Student: Which surface of the bacterial flagellar rod protein FlgB does this minibinder cover?

Target: MASDMQIISYLEAGIKTESARQTAIASNIANLNTPGYKRVEVKFNEVLADKIGSDKDLESGDEGIELFSPMDTQPRDDGNDVSLDNEVGEMVENSLKHKTYTRILAMKYRQIDLATNFNK

Starting binder: SDDELEDFSLEYSASYRNENGDEVGSFQLAIEIEEDGTVTVRVTLTIPITPEQAERVKKLVERRVRKHLRDNGLDDIRDLNISVRIERV

Computed backbone of the complex, before any changes:
Amino acid sequence: MASDMQIISYLEAGIKTESARQTAIASNIANLNTPGYKRVEVKFNEVLADKIGSDKDLESGDEGIELFSPMDTQPRDDGNDVSLDNEVGEMVENSLKHKTYTRILAMKYRQIDLATNFNK
Amino acid sequence: SDDELEDFSLEYSASYRNENGDEVGSFQLAIEIEEDGTVTVRVTLTIPITPEQAERVKKLVERRVRKHLRDNGLDDIRDLNISVRIERV
Repeated sequence: MASDMQIISYLEAGIKTESARQTAIASNIANLNTPGYKRVEVKFNEVLADKIGSDKDLESGDEGIELFSPMDTQPRDDGNDVSLDNEVGEMVENSLKHKTYTRILAMKYRQIDLATNFNK
Repeated sequence: SDDELEDFSLEYSASYRNENGDEVGSFQLAIEIEEDGTVTVRVTLTIPITPEQAERVKKLVERRVRKHLRDNGLDDIRDLNISVRIERV
């Protein structure tokens, strides 16, 4: 039971992180041609999460997730640094991760439900 | 087998929406395992790109999907068919 709750907390944080990443990817794609735009990415700030103090703060998901501009792609002449290739790769990876975490979480809840009910 | 179907959805989609709720892109994935063991993967990526960019993006998507399938134990399938379609918003 304790390890199941830790796994569920990890999966819920992952789902929230990938949901925030969907928003970041959408912003980058919407601004693919916006002069001067700087791409955004999601990171989890472990220092902020530690200040809030527990595994349940990871479950809230809003704590410790922040957007930043990594400046890790070559800007175009207009200063926009969105790389189409990078954003496509992020879309594929984000979609597959989100689905995987959601499926595993559903399976963990089903396992807990079976363990507590046994047709009661 | 049943275990692999639980690791992969037969269908999956994600919508990429801006802060106003307007869809700016989407990703759709369908995996089908046929009786003869052929695995067919269909991917539709909807993204605001030019037709000139579409062929490069198609190859990139195929590479990333193939990597994901390989990481999940599907790298030994001789009859793996991946079809990628790029739609413009």

Tutor: Its strands and a helix cover a helical face spanning target residues Q22 to A30 and L84 to R103, with a greasy middle and polar edges. All structures and binding effects here are computed, not measured.

Student: What does A14->R + R17->G + L29->F + L60->I do?

Tutor: It is expected to make little difference, so the parent stays. In a shifted pose, binder R14 hydrogen-bonds to target T23 and F29 meets V92 and L96, but I60 loses target V88. Gains and losses may cancel.

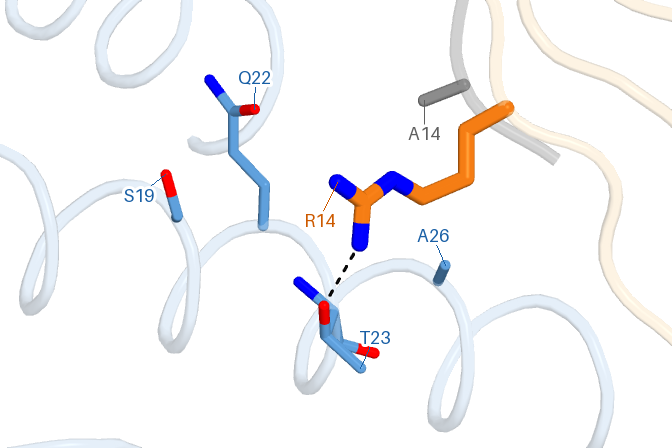
A14->R near target Q22, T23 and A26, with the old side chain gray, the new orange and target residues blue. Throughout, dashed lines are the polar contacts of just the one model drawn; the text follows the consensus of the predictions, so the two can differ.

Student: And Y12->R + Q53->N + L60->I + R64->S?

Tutor: This candidate is expected to hurt badly, and has no reliable placement. In the parent, binder Y12 and R64 hydrogen-bond to the backbone of target S95 and G89, respectively, so it may lose anchors.

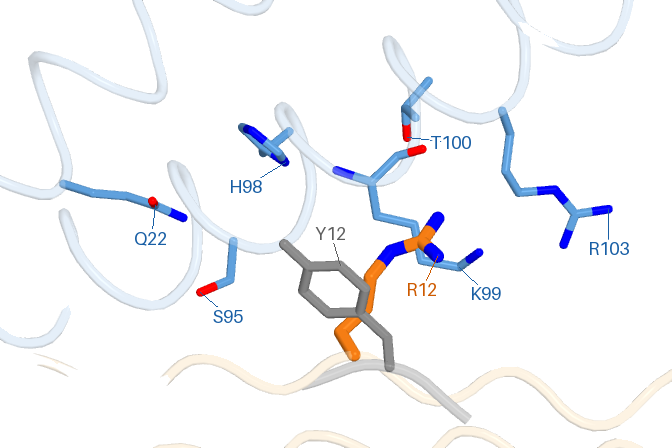
Y12->R on the parent's pose, near target S95 and K99.

Student: What about Y12->F + F27->L + R64->A + R88->L?

Tutor: These are expected to hurt, and the pose is uncertain. They remove the hydrogen-bonding groups of binder Y12 and R64 and the F27 ring over target V92 and S95. Binder R88 has no lasting contact to lose.

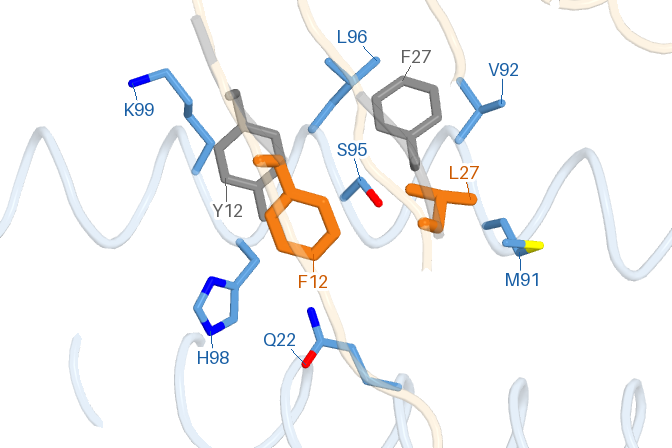
Y12->F + F27->L on the parent's pose, near target V92, S95 and K99.

Student: How does A14->V + V61->A fare?

Tutor: The pair is expected to help and becomes the parent. Binder V14, whose branched side chain suits a strand, rests against target Q22 and S95, which alanine only grazes. A61 withdraws from target V92, while binder F27 reaches L96. Either substitution could be responsible.

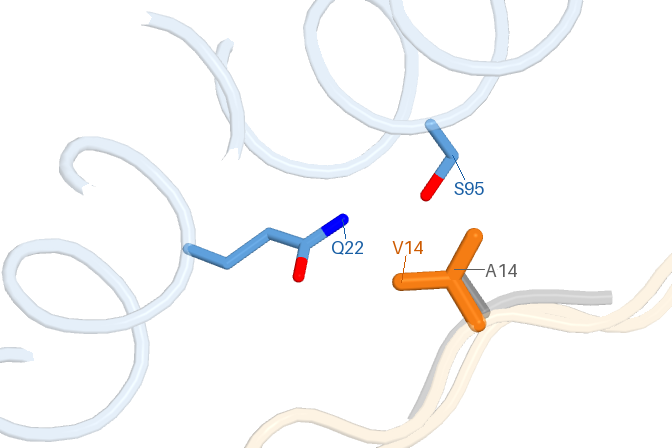
A14->V beside target Q22 and S95.

Student: Next is R64->F + H68->R.

Tutor: Expect it to hurt greatly. No dependable pose emerges. Phenylalanine cannot donate binder R64's hydrogen bond to target G89, and arginine replaces the ring lying against target L96, so both are suspects.

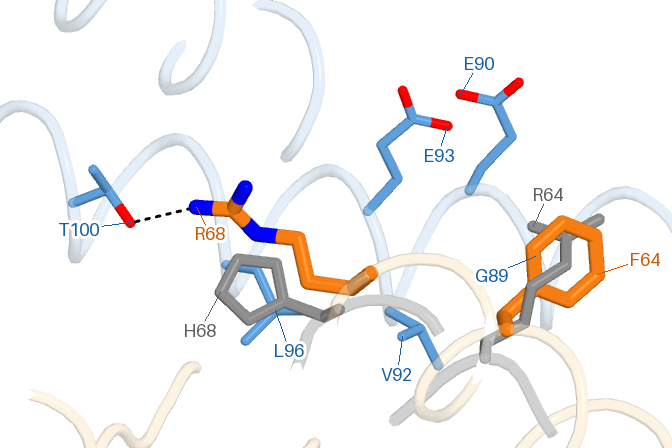
R64->F + H68->R near target G89, V92 and L96.

Student: And Y16->F + I47->L + V57->L?

Tutor: This set is expected to help, giving a new parent. Binder F16 gives up tyrosine's hydrogen bonds to target M91, N94 and S95 and settles against nonpolar A26, I29, A30 and M91. Binder L47 trades M91 for I29, and L57 adds D85 to L84 and V88. The pose shifts, and binder F8 and L10 form backbone hydrogen bonds with target K99. A better hydrophobic fit could explain the gain.

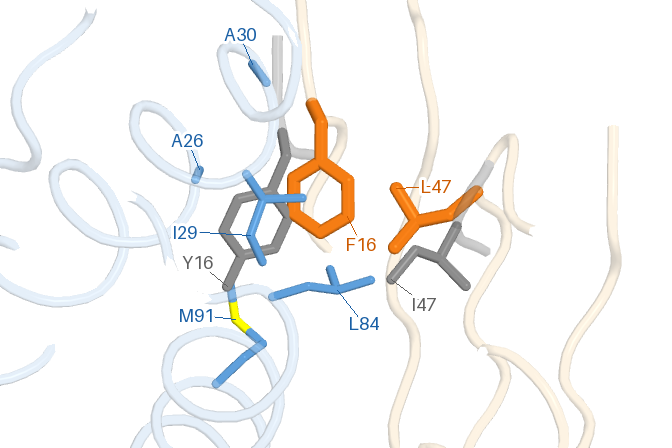
Y16->F + I47->L near target A26, I29, A30 and M91.

Student: What of V14->I + F27->H + L29->F + R64->N?

Tutor: It is expected to hurt. Binder N64 keeps target V92 but loses arginine's G89 hydrogen bond and salt bridges to E90 and E93. H27 hydrogen-bonds to target S95 but leaves V92, I14 leaves M91, and the K99 backbone bonds disappear.

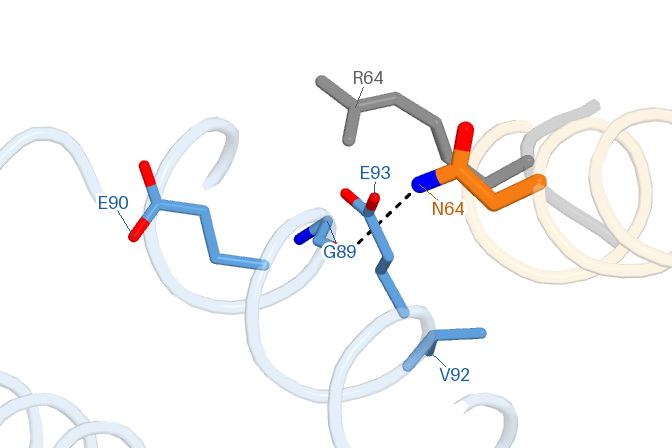
R64->N near target G89, E90, V92 and E93.

Student: Then E4->Y + F8->W + Q53->P + L57->I?

Tutor: Together they are expected to hurt severely. Binder Y4 loses glutamate's salt bridge to target R110, W8 loses R103, and I57 keeps V88 but not L84 or D85. Proline may also disturb the binder's helix.

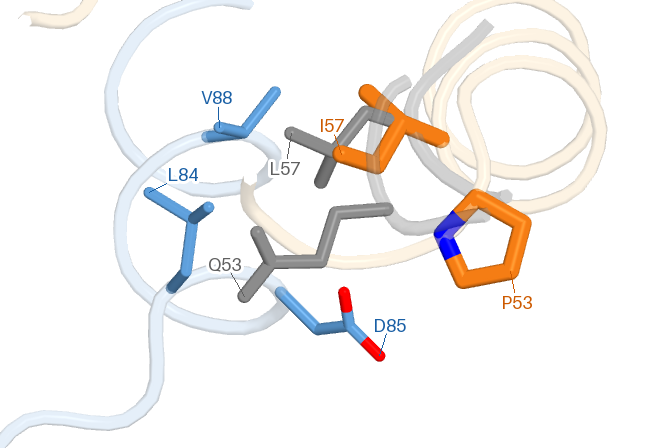
L57->I + Q53->P near target L84, D85 and V88.

Student: How about L57->R + R64->H?

Tutor: That is expected to hurt a great deal. Binder R57 forms a salt bridge with target D85 but abandons V88. As the pose shifts, H64 sits by target D85 and N86, away from E90 and E93. The new charge pair apparently cannot offset the losses.

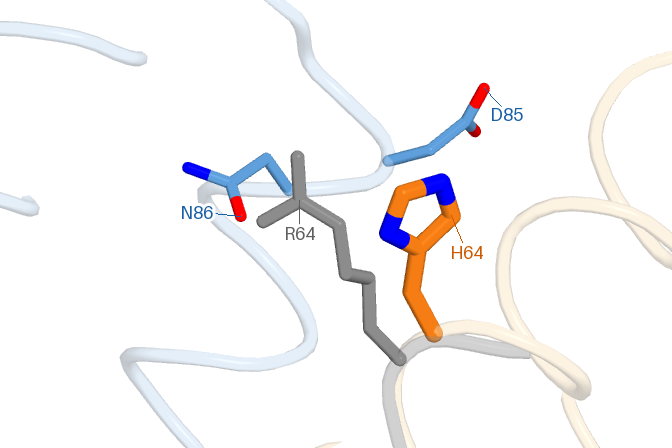
R64->H beside target D85 and N86.

Student: And S15->N + R17->F + I31->F + R56->G?

Tutor: Here the substitutions are expected to hurt heavily. Binder G56 forfeits the salt bridge with target D85, and glycine can loosen a helix. F31 touches target L96 instead of K99, while binder positions 15 and 17 make little contact either way.

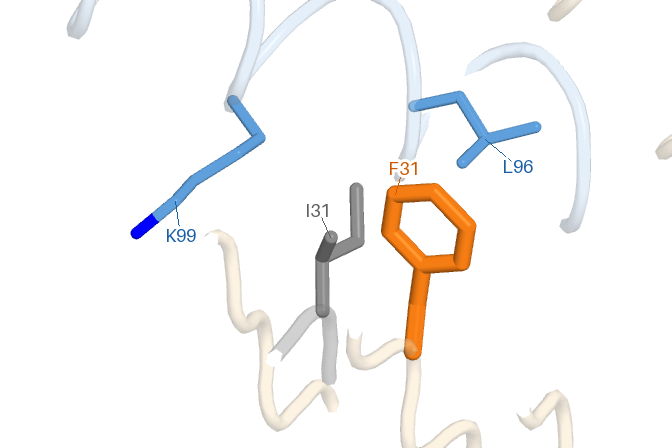
I31->F near target L96 and K99.

Student: What happens with E11->D + L47->W + Q53->V?

Tutor: It is expected to hurt sharply, with no trustworthy pose. Tryptophan may be too bulky where binder L47 meets target I29, though that is only an inference. Binder E11 and Q53 merely brush the target in the parent.

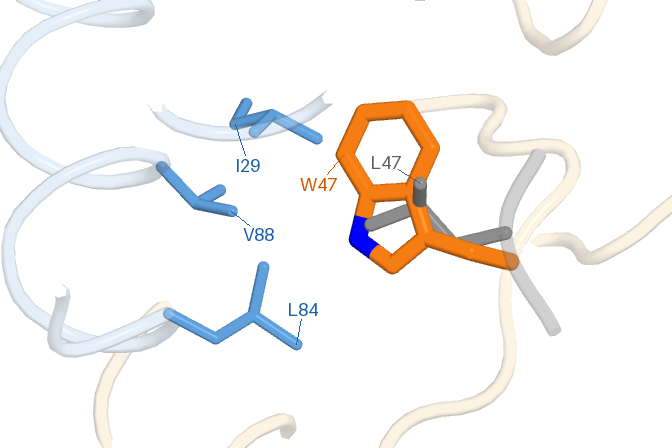
L47->W near target I29, L84 and V88.

Student: And Y12->F + F16->Y + L60->Y + V65->I?

Tutor: This combination is expected to hurt a lot. Binder Y16 regains its old hydrogen bonds in a shifted pose, and Y60 bonds to target D85's backbone. But F12 loses tyrosine's bonds to target Q22 and N94, touching only S95, and the K99 backbone bonds go.

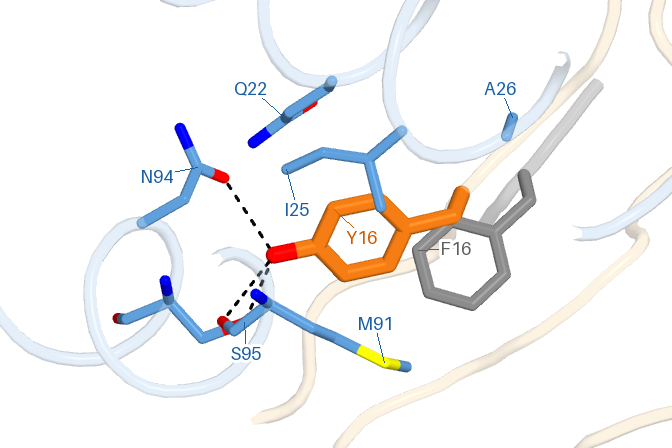
F16->Y near target M91, N94 and S95.

Student: What about F8->Q + L60->S?

Tutor: Both together are expected to hurt. Binder Q8 lets go of target K99 and R103, and S60 of D85. Binder L10 also loses its K99 bond, so the F8 ring may help hold that loop in place.

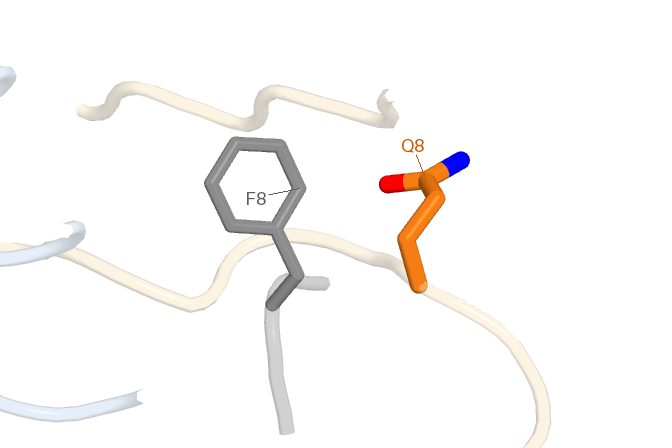
F8->Q, with no target residue close enough to draw.

Student: How does E11->Y + V14->T + F16->W do?

Tutor: The candidate is expected to hurt. Binder T14, valine's size but polar, loses target Q22 and M91, and the larger W16 loses A30. Y11 remains marginal, and the K99 backbone bonds vanish.

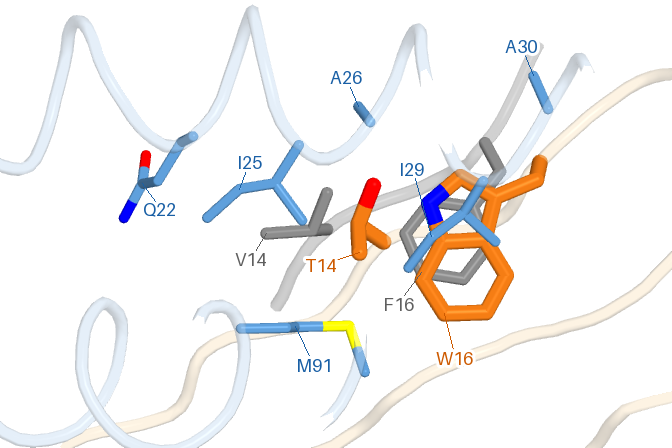
F16->W + V14->T near target Q22, A26, I29, A30 and M91.

Student: And S9->G + L10->Q + F27->Y + L60->D?

Tutor: These are expected to help and are carried forward. Binder Y27 keeps the ring's contacts with target M91, V92 and S95 and adds a hydrogen bond to S95, a plausible but unisolated cause. Q10 retains the K99 backbone bond, while G9 and D60 hardly reach the target. Binder R64 loses its bonds to G89 and E90 but still pairs with E93.

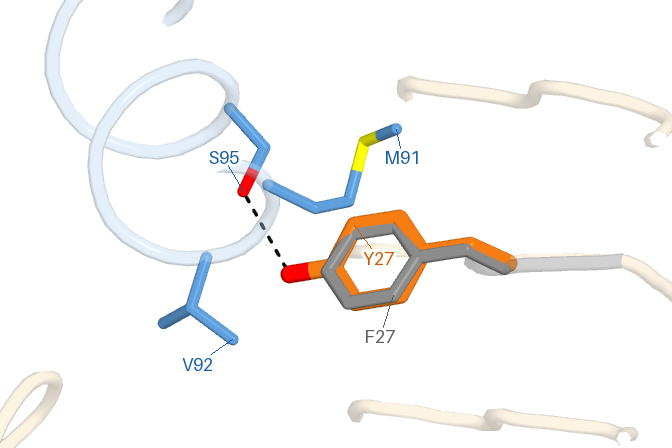
F27->Y beside target M91, V92 and S95.

Student: What of Y12->F + F16->Y + D60->N + R64->Q?

Tutor: Expect this to hurt substantially. Binder F12 loses the hydrogen bond to target N94 and contact with M91 and K99, Y16 loses A30, and neutral Q64 loses the E93 salt bridge. N60's new bond to target D85's backbone does not appear to compensate.

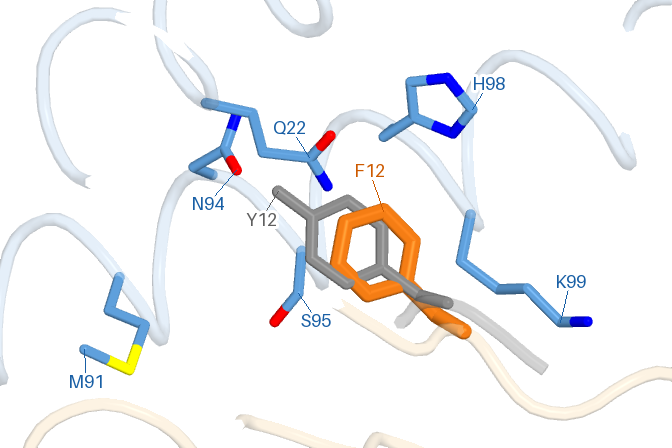
Y12->F near target M91, N94 and K99.

Student: Which design comes out best?

Tutor: The one carrying A14->V + V61->A, then Y16->F + I47->L + V57->L, then S9->G + L10->Q + F27->Y + L60->D. It is predicted to be far better than the start, with a confidently modelled interface.

Final binder: SDDELEDFGQEYSVSFRNENGDEVGSYQLAIEIEEDGTVTVRVTLTLPITPEQAERLKKDAERRVRKHLRDNGLDDIRDLNISVRIERV

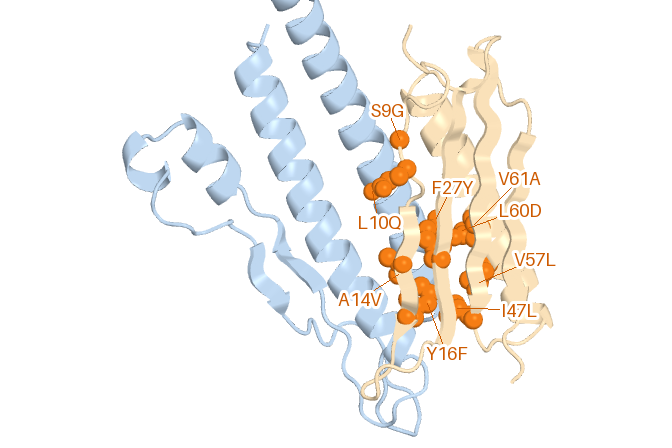
The final complex, with the target pale blue, the binder pale orange and changed side chains as orange spheres.

Student: So what does this target want?

Tutor: The predictions favor nonpolar binder side chains across the middle: V14 at target Q22 and M91, F16 and L47 around I29, and L57 over L84 and V88. They favor tyrosines at binder 12 and 27, combining ring contact with hydrogen bonds to target N94 and S95. At the edges, they favor binder R56 and R64 opposite D85 and E93, and an F8 loop whose backbone bonds to K99.

They disfavor candidates that replace binder Y12 or R64, put tryptophan at 8, 16 or 47, or place proline or glycine in the contacting helix. Since substitutions always come in groups, each single preference remains an inference.